# Shaping an antibody against a Gordonia acyl carrier protein

A tyrosine ends one helix of this site, flanked by acidic and hydrophobic residues. It belongs to the target, an acyl carrier protein from Gordonia, and the binder is an antibody Fv. All structures and effects here are computed by comparing predicted interfaces, and none is measured.

Target sequence: MEINKSDIRGILDKYGKLTVAAEEVSDDTDLFTVGLTSHATVNVMLGLEDLYDVEFPEEILKKSTFSSVNSLASALSTLVAAGV

Starting binder: VH: QVQLQQSDAELVKPGASVKISCKASGYTSPLRSVHWVKQKPEQGLEWIGYIEPRIDEIKYNEKFKGKATLTADKSSSTAYMQLNSLTSEDSAVYFCKMGAQSYWGQGTTLTVSS VL: DIVMTQSQKFMSTSLGNRVSVTCKASQNILSAVAWFQQKPGQSPKTLIYSASNRYSGVPDRFTGSGSGTDFTLTINNVQSEDLAEYFCQQVYDQPRTFGGGTKLEIK

In silico complex, binder last:
């Protein structure tokens, strides 16, 4: 499955509480510098888990995983390929 | 590998309460989110709500607030749904579903009859 | 609440044919759609998640497509065991709403 970054941005807009629209955020921009909080990260994680039907394992539940659209896409691609 | 076993069918009178259980087996991780779904043949499927033990979060479909109460026992990997003040409109098959995946329980038939 | 509309309540087809079950969301829900199969007296079974991904063990003849508001489940080479009811569900917002279902009959 391809990871559609537009869908990731949709989830970020819905749950991320970013200070700008996720469309305005580059793929490598540190999301924590544009308003992503630790609390919002949990909701983003849950939204992405529902969308991609995966579970984030504990070992990747860390700030670097959620730091950008690219890091989220990379993590999701790995999880979907593993069938988790 | 993951299996969800729900409690047996119930026949109850109006005004009573029931507690339906959903026990996970074959699951080695902490109990994940458990969703509850109501099904009547003519009305299709309705999402009741979920409980997410990882963050102690419970959410209800507004239609079922006050009707349903969701709980979980992490130590026994069991989720529960209590339905209160039962009427004939509550007669349905109730399913639990674990995680973001298709781990559906077998269903629990509830019949409320006077 | 997001309304999921399956405009066809019943569909009839013959073995080997292709059928398409449609589902329309009342708003943009990205690709956040799952498709379930339910046979009489059984629990629902997930076929498709994230609009187009087959769940493990689901035959290749089941495919999902669409994004935004319009979603389609296509069954190629329909088999006798495909006699069932098919539901879509949005997993974008709460409450998680289902379509009304489409019953597939095989003549």
């Amino acid at each position: 499955m391809e990871i559609n970054k537009s869908d990731i941005r949709g989830i970020l807009d819905k749950y991320g509480k970013l200070t700008v629209a996720a469309e305005e955020v580059s793929d490598d921009t540190d999301l924590f510098t544009v308003g992503l909080t630790s609390h919002a990260t949990v909701n983003v994680m849950l939204g992405l888990e529902d969308l991609y039907d995966v579970e984030f394992p504990e070992e990747i539940l860390k700030k670097s995983t959620f730091s950008s659209v690219n890091s989220l896409a990379s993590a999701l691609s790995t999880l979907v390929a593993a069938g988790v | 590998q993951v299996q969800l076993q729900q409690s047996d069918a119930e026949l109850v009178k109006p005004g009573a309460s029931v507690k339906i259980s959903c026990k996970a087996s074959g699951y080695t991780s902490p109990l994940r989110s458990v969703h509850w779904v109501k099904q009547k043949p003519e009305q299709g499927l309705e999402w009741i709500g979920y409980i997410e033990p990882r963050i102690d979060e419970i959410k209800y479909n507004e239609k079922f607030k006050g009707k349903a109460t969701l709980t979980a026992d992490k130590s026994s990997s069991t989720a529960y749904m209590q339905l209160n003040s039962l009427t004939s409109e509550d007669s349905a098959v109730y399913f639990c579903k674990m995680g973001a995946q298709s781990y559906w329980g077998q269903g629990t038939t509830l019949t409320v009859s006077s | 609440d997001i309304v999921m509309t399956q405009s066809q309540k019943f569909m009839s087809t013959s073995l080997g044919n292709r059928v398409s079950v449609t589902c329309k969301a009342s708003q943009n829900i990205l690709s956040a759609v799952a498709w379930f199969q339910q046979k009489p007296g059984q629990s629902p079974k997930t076929l498709i998640y994230s609009a187009s991904n087959r769940y493990s063990g689901v035959p290749d003849r089941f495919t999902g497509s669409g994004s935004g508001t319009d979603f389609t489940l296509t069954i190629n080479n329909v088999q006798s065991e495909d006699l069932a009811e098919y539901f879509c569900q949005q997993v974008y917002d709460q409450p998680r709403t289902f379509g009304g279902g489409t019953k597939l009959e095989i003549k």

H: and L: mark the heavy and light chains, each numbered sequentially; unprefixed residues are the target's. Each candidate is compared with the parent sequence, the best design so far.

## 1. H:Y27D

Problem: H:Tyr27 in CDR-H1 only grazes Glu55. What does H:Y27D do?

Solution: Predicted affinity is about unchanged, and the parent sequence stays. The aspartate makes no lasting contact, suggesting a peripheral position.

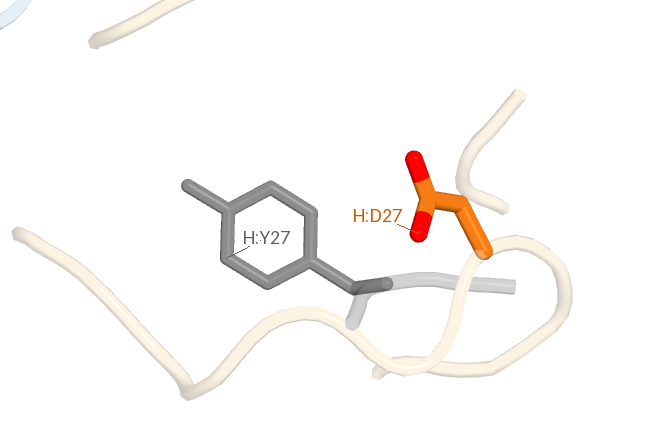
H:Y27D, with the old binder overlaid on the new pose, old side chain gray and new orange; target residues, blue elsewhere, are too distant to draw. Here and below, any dashes link polar atoms that lie close in one sampled model; only those that persist from model to model count as bonds in the text.

## 2. H:R32K

Problem: H:Arg32 in CDR-H1 lies against Glu55 in a salt bridge. How does H:R32K compare?

Solution: It is expected to bind about equally and is not adopted. Lysine keeps both interactions, so either positive side chain seems to serve.

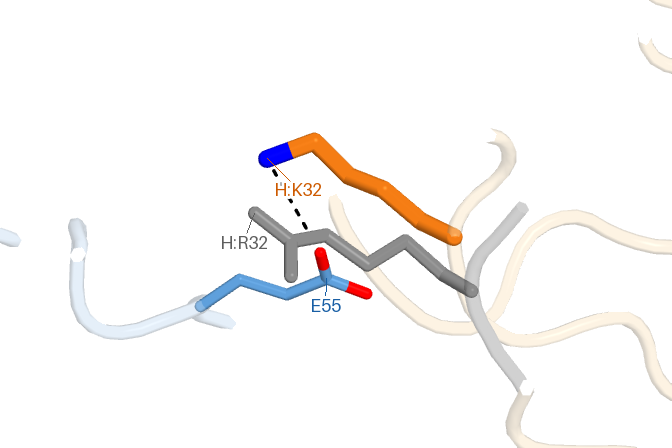
H:R32K beside Glu55.

## 3. H:I58T, H:G99R and H:Q101R

Problem: H:Ile58 in CDR-H2 has no stable contact. In CDR-H3, H:Gly99 brushes Glu55 and H:Gln101 makes a backbone hydrogen bond to Asp53. What follows from H:I58T, H:G99R and H:Q101R?

Solution: This candidate is expected to be a stronger binder and becomes the parent sequence. H:Arg99 forms salt bridges with Glu49 and Asp50, H:Arg101 skims Asp53 and Gly83, and H:Thr58 stays clear. Charge pairing plausibly helps, though this candidate cannot separate the swaps.

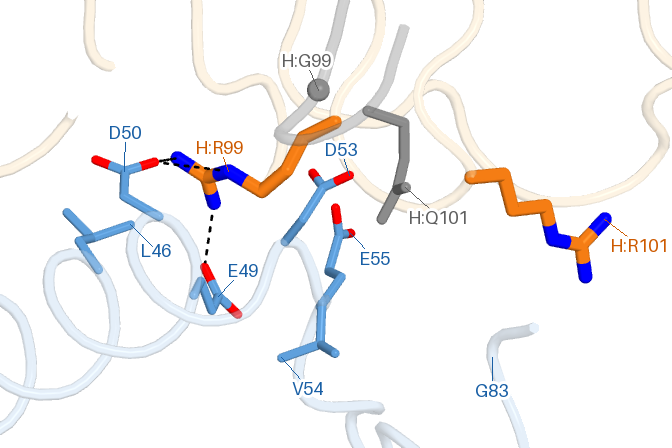
H:G99R and H:Q101R near Glu49, Asp50, Asp53 and Gly83.

## 4. H:A100G, L:Y55L and L:Y92Q

Problem: H:Ala100's backbone and L:Tyr55 both hydrogen-bond to Asp53. L:Tyr55 also rests against Asp53 and Val84, and L:Tyr92 against Lys14. How do H:A100G, L:Y55L and L:Y92Q fare?

Solution: The predicted loss is large, and the parent sequence stands. H:Gly100 keeps its bond, but L:Leu55 disengages and L:Gln92 only grazes Lys14 and Tyr15. Losing both aromatic rings may be responsible.

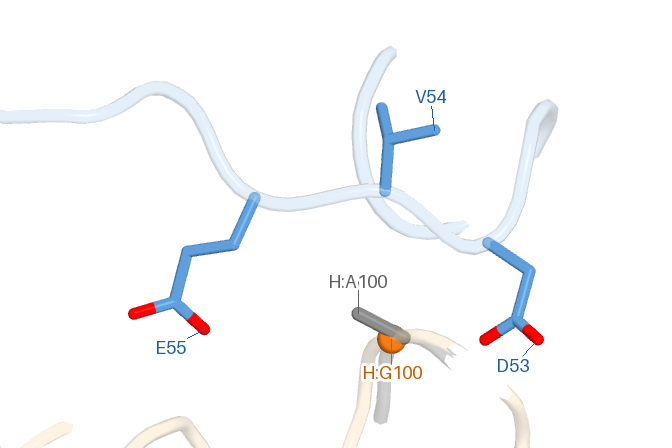
H:A100G near Asp53, Val54 and Glu55.

## 5. H:R99T

Problem: H:Arg99 pairs with Glu49 and Asp50. What happens with H:R99T?

Solution: The swap is expected to reduce affinity, so arginine stays. Threonine touches Glu55 but forms neither salt bridge. This single change supports the value of a long, positive side chain here.

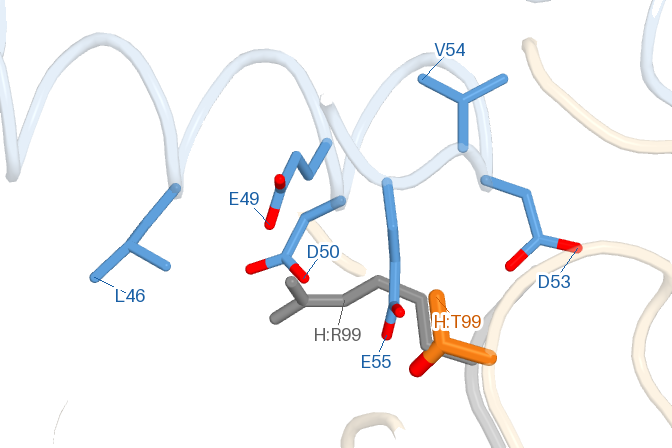
H:R99T near Glu49, Asp50 and Glu55.

## 6. H:I55F and H:R101S

Problem: H:Ile55 in CDR-H2 just reaches Val42 and Leu46, while H:Arg101 skims Asp53 and Gly83. What do H:I55F and H:R101S bring?

Solution: They bring a predicted gain, and both carry forward. H:Phe55 settles against Met45, while H:Ser101 brushes Asp53. An aromatic ring suits methionine's hydrophobic side chain, though either swap could contribute.

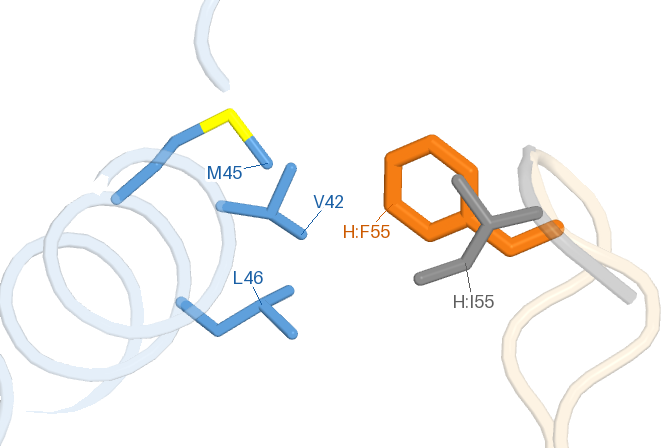
H:I55F near Val42, Met45 and Leu46.

## 7. L:Y49R

Problem: The framework residue L:Tyr49 leans on Tyr52 and Val80. What is the effect of L:Y49R?

Solution: It is expected to enhance affinity and joins the parent sequence. Arginine keeps those contacts, adds Asp53, and hydrogen-bonds to the backbones of Asp53 and Val80. Its long stem probably preserves packing while its tip donates bonds to carbonyls.

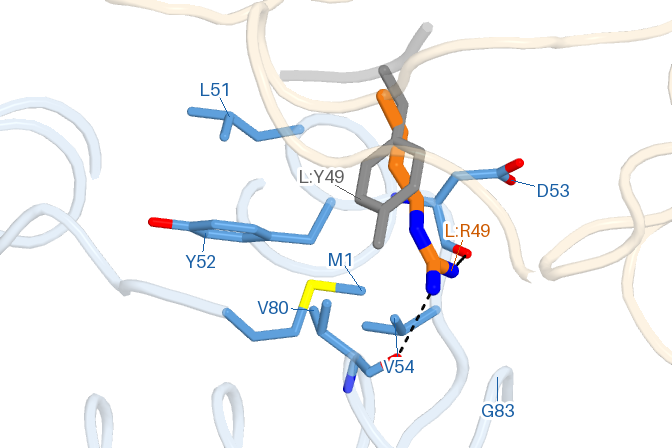
L:Y49R near Tyr52, Asp53 and Val80.

## 8. L:L30N

Problem: L:Leu30 in CDR-L1 nestles against Gly10, Ile11 and Leu51. How does L:L30N perform?

Solution: This candidate is expected to be a much weaker binder and is dropped. Asparagine hydrogen-bonds to Asp7 but gives up the packing, and L:Ser31 loses a bond to Asp7. A polar side chain appears ill suited to this hydrophobic patch.

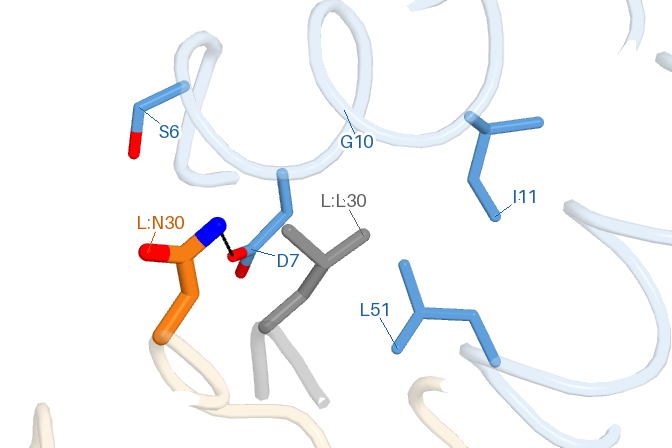
L:L30N near Asp7, Gly10, Ile11 and Leu51.

## 9. H:R54F

Problem: H:Arg54 in CDR-H2 forms salt bridges with Glu49 and Glu55 and bonds to Phe56's backbone. What comes of H:R54F?

Solution: Little changes in predicted affinity, and the parent sequence remains. Phenylalanine lies against Glu58, while H:Arg32 pairs with Glu49 and H:Glu52 no longer sits close to Glu49 and Glu55. These shifts may offset the lost bonds.

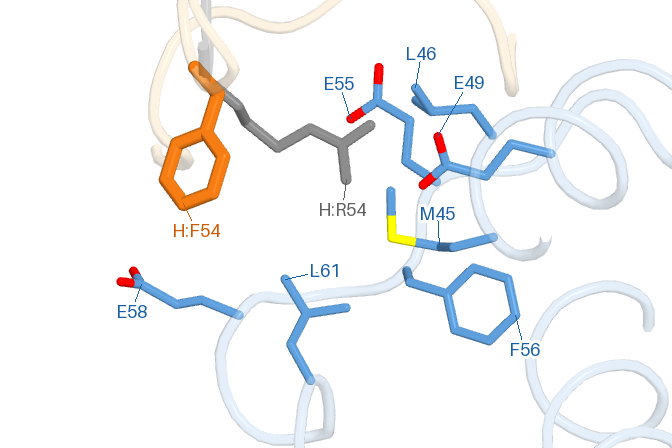
H:R54F near Glu49, Glu55, Phe56 and Glu58.

## 10. L:S50D

Problem: L:Ser50 in CDR-L2 touches Leu51 and Tyr52, sharing a backbone hydrogen bond with Leu51. What does L:S50D change?

Solution: A weaker binder is expected, so serine stays. Aspartate keeps the packing but loses the bond and sits near Asp7, where like charges probably repel.

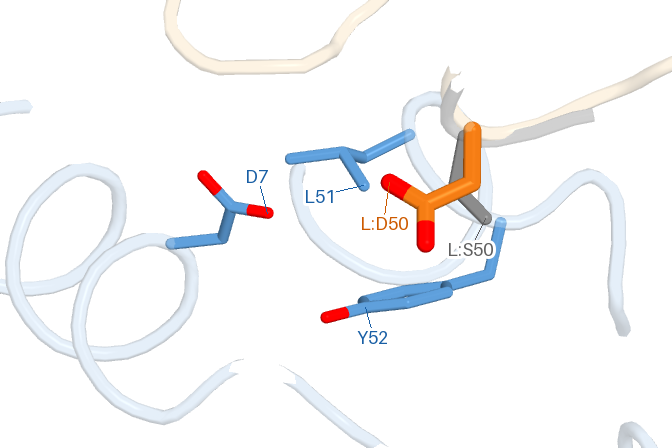
L:S50D near Asp7, Leu51 and Tyr52.

## 11. L:A32L, L:R49F and L:Y92H

Problem: L:Ala32 touches Leu51, L:Arg49 bonds to the Asp53 and Val80 backbones, and L:Tyr92 lies along Lys14. How do L:A32L, L:R49F and L:Y92H fare?

Solution: They are expected to reduce affinity sharply and are discarded. L:Leu32 reaches Asp7 and Leu51, while L:Leu30 loses Ile11 and Leu51, possibly through crowding. L:Phe49 lacks arginine's hydrogen bonds, and L:His92 keeps only a backbone bond to Lys14. Any of these could matter.

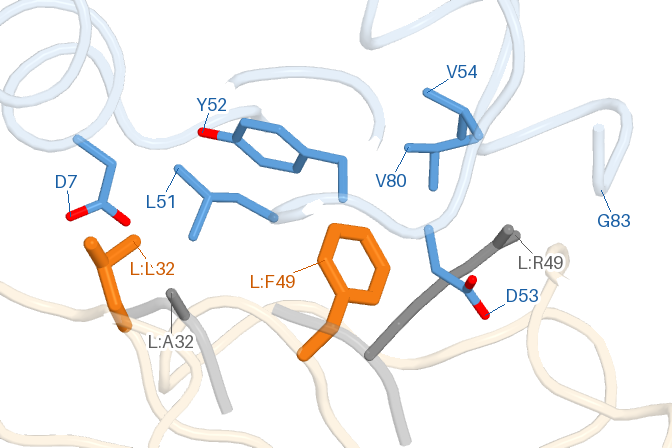
L:R49F and L:A32L near Asp7, Leu51, Tyr52 and Val80.

## 12. H:E52K and L:V91H

Problem: H:Glu52 sits near the like-charged Glu49 and Glu55, and L:Val91 in CDR-L3 rests on Asp50. What results from H:E52K and L:V91H?

Solution: A large predicted loss leaves the parent sequence in place. H:Lys52 pairs with Glu49, and L:His91 bonds to the Asp50 and Leu51 backbones. However, H:Arg54 loses Glu49 and H:Ala100 loses its bond to Asp53's backbone, so the new contacts may displace established ones.

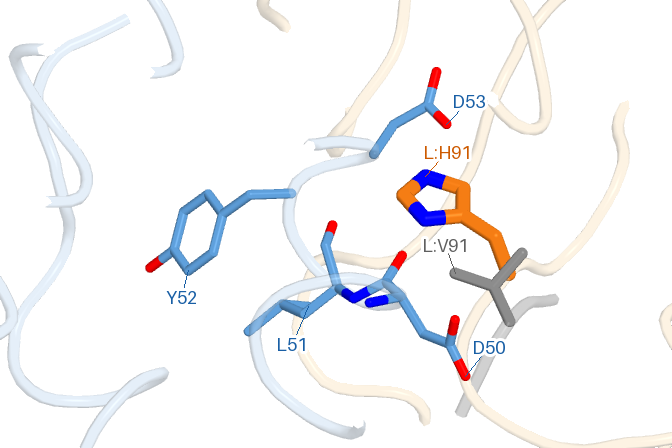
L:V91H near Asp50 and Leu51.

## 13. L:L30F and L:R49W

Problem: L:Leu30 covers Gly10, Ile11 and Leu51, while L:Arg49 engages Tyr52, Asp53 and Val80. What do L:L30F and L:R49W do?

Solution: The pair is expected to reduce affinity and is set aside. L:Phe30 meets Asp7 and Gly10 but misses Ile11 and Leu51. L:Trp49 adds Met1 yet lacks arginine's hydrogen bonds. Extra bulk apparently fails to replace the earlier fit.

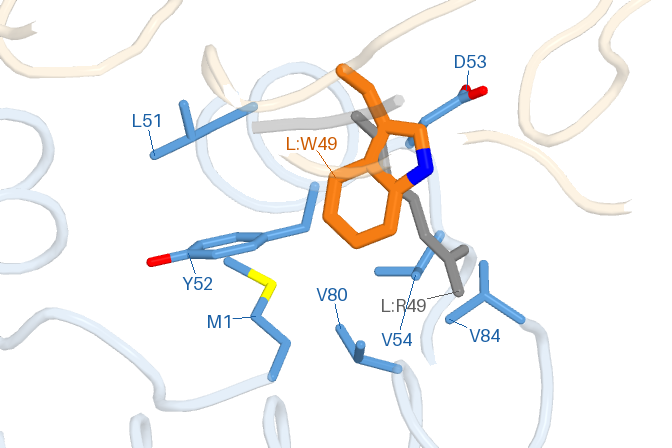
L:R49W near Met1, Tyr52, Asp53 and Val80.

## 14. H:E52N and L:R49Y

Problem: H:Glu52 faces Glu49 and Glu55, and L:Arg49 bonds to the Asp53 and Val80 backbones. How do H:E52N and L:R49Y compare?

Solution: Expected binding is far weaker, and neither swap is kept. H:Asn52 merely brushes Glu55. L:Tyr49 touches Met1, Tyr52 and Val80 without those bonds, and several light-chain contacts with Leu51 vanish. Any relief of repulsion seems outweighed.

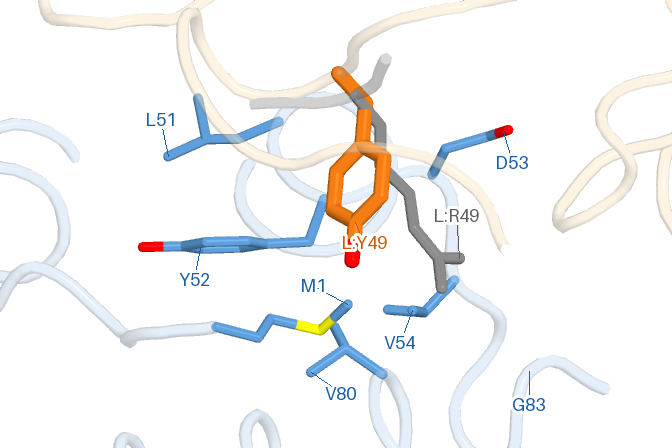
L:R49Y near Met1, Tyr52, Asp53 and Val80.

## 15. H:S33P, H:R54K and H:F55I

Problem: H:Ser33 grazes Glu55, H:Arg54 bonds with Glu49, Glu55 and Phe56, and H:Phe55 rests on Met45. What follows from H:S33P, H:R54K and H:F55I?

Solution: The result is a predicted loss, so the parent sequence holds. H:Pro33 still grazes Glu55, H:Lys54 keeps only the Glu55 salt bridge, and H:Ile55 disengages. Since H:R54F was tolerated, lost Met45 packing or proline's rigidity may be the cause.

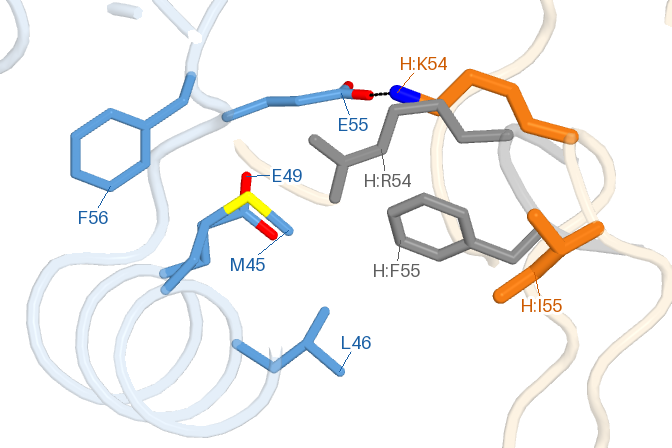
H:R54K and H:F55I near Met45, Glu49 and Glu55.

## 16. H:A100G, H:S101P and L:R49Y

Problem: H:Ala100 touches Val54 and, like L:Arg49, hydrogen-bonds to Asp53, which H:Ser101 brushes. What happens with H:A100G, H:S101P and L:R49Y?

Solution: This candidate is expected to be a weaker binder and is not kept. H:Gly100 loses Val54 and its bond to Asp53's backbone, H:Pro101 skims Asp53 and Gly83, and L:Tyr49 holds only Tyr52. The grip on this loop probably loosens.

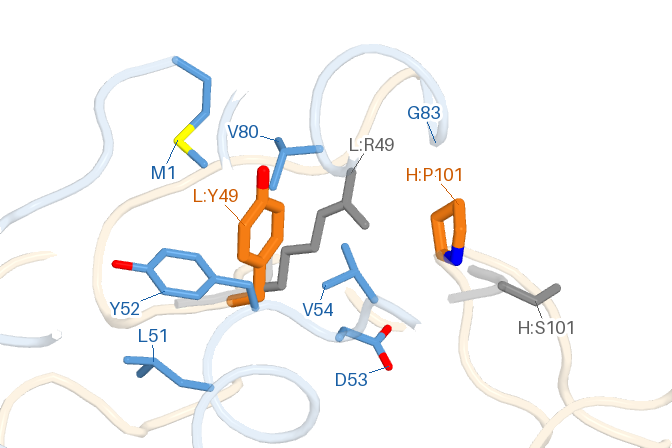
L:R49Y and H:S101P near Tyr52, Asp53 and Gly83.

## 17. H:A100M, L:L30N and L:V91A

Problem: H:Ala100 engages Asp53 and Val54, L:Leu30 covers Gly10, Ile11 and Leu51, and L:Val91 meets Asp50. How do H:A100M, L:L30N and L:V91A perform?

Solution: Predicted affinity falls steeply, and the parent sequence stays. H:Met100 adds Glu55 but loses the bond to Asp53's backbone, L:Asn30 turns to Asp7, and L:Ala91 only grazes Leu51. L:L30N was costly alone and could explain much of this.

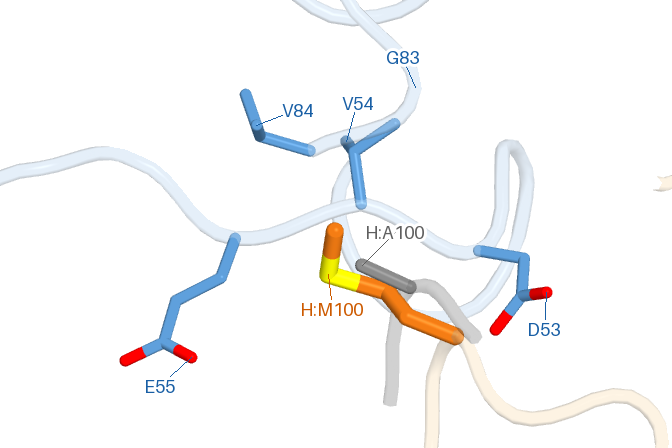
H:A100M near Asp53, Val54 and Glu55.

## The resulting design

Candidate 7 is the best overall, carrying H:I55F, H:I58T, H:G99R, H:Q101S and L:Y49R. It is expected to be a much stronger binder than the start, and its interface is confidently predicted.

Final binder: VH: QVQLQQSDAELVKPGASVKISCKASGYTSPLRSVHWVKQKPEQGLEWIGYIEPRFDETKYNEKFKGKATLTADKSSSTAYMQLNSLTSEDSAVYFCKMRASSYWGQGTTLTVSS VL: DIVMTQSQKFMSTSLGNRVSVTCKASQNILSAVAWFQQKPGQSPKTLIRSASNRYSGVPDRFTGSGSGTDFTLTINNVQSEDLAEYFCQQVYDQPRTFGGGTKLEIK

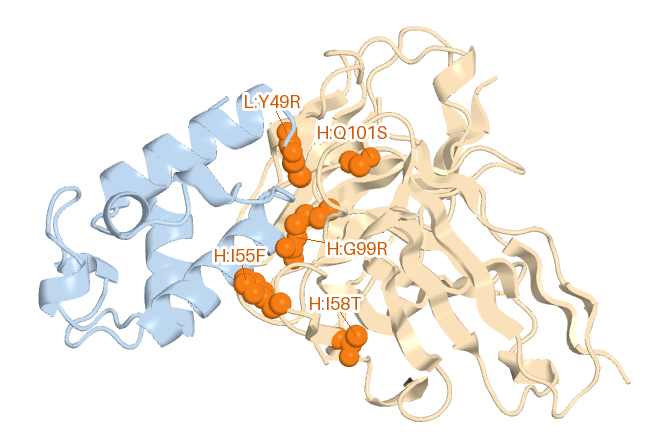
The final complex, target pale blue and binder pale orange, with side chains that differ from the start as orange spheres.

## What this target wants

The predictions favor positive charge and hydrogen-bond donors along the acidic stretch from Glu49 to Glu55. H:Arg99 pairs with Glu49 and Asp50, while L:Arg49 bonds to the Asp53 and Val80 backbones. Single swaps support both, along with hydrophobic L:Leu30 against Gly10, Ile11 and Leu51, and small, neutral L:Ser50 beside Leu51.

Evidence from combined swaps also favors H:Phe55 on Met45, H:Ala100 and L:Tyr55 at Asp53, L:Tyr92 on Lys14, and compact L:Ala32 and L:Val91. Positions H:27, H:32 and H:54 tolerate the swaps tried.

The predictions argue against asparagine at L:30, an acid at L:50 and aromatic rings at L:49. They also caution that charge matching alone is no guarantee: both candidates that remove the acid at H:52, each alongside another swap, are expected to bind far more weakly.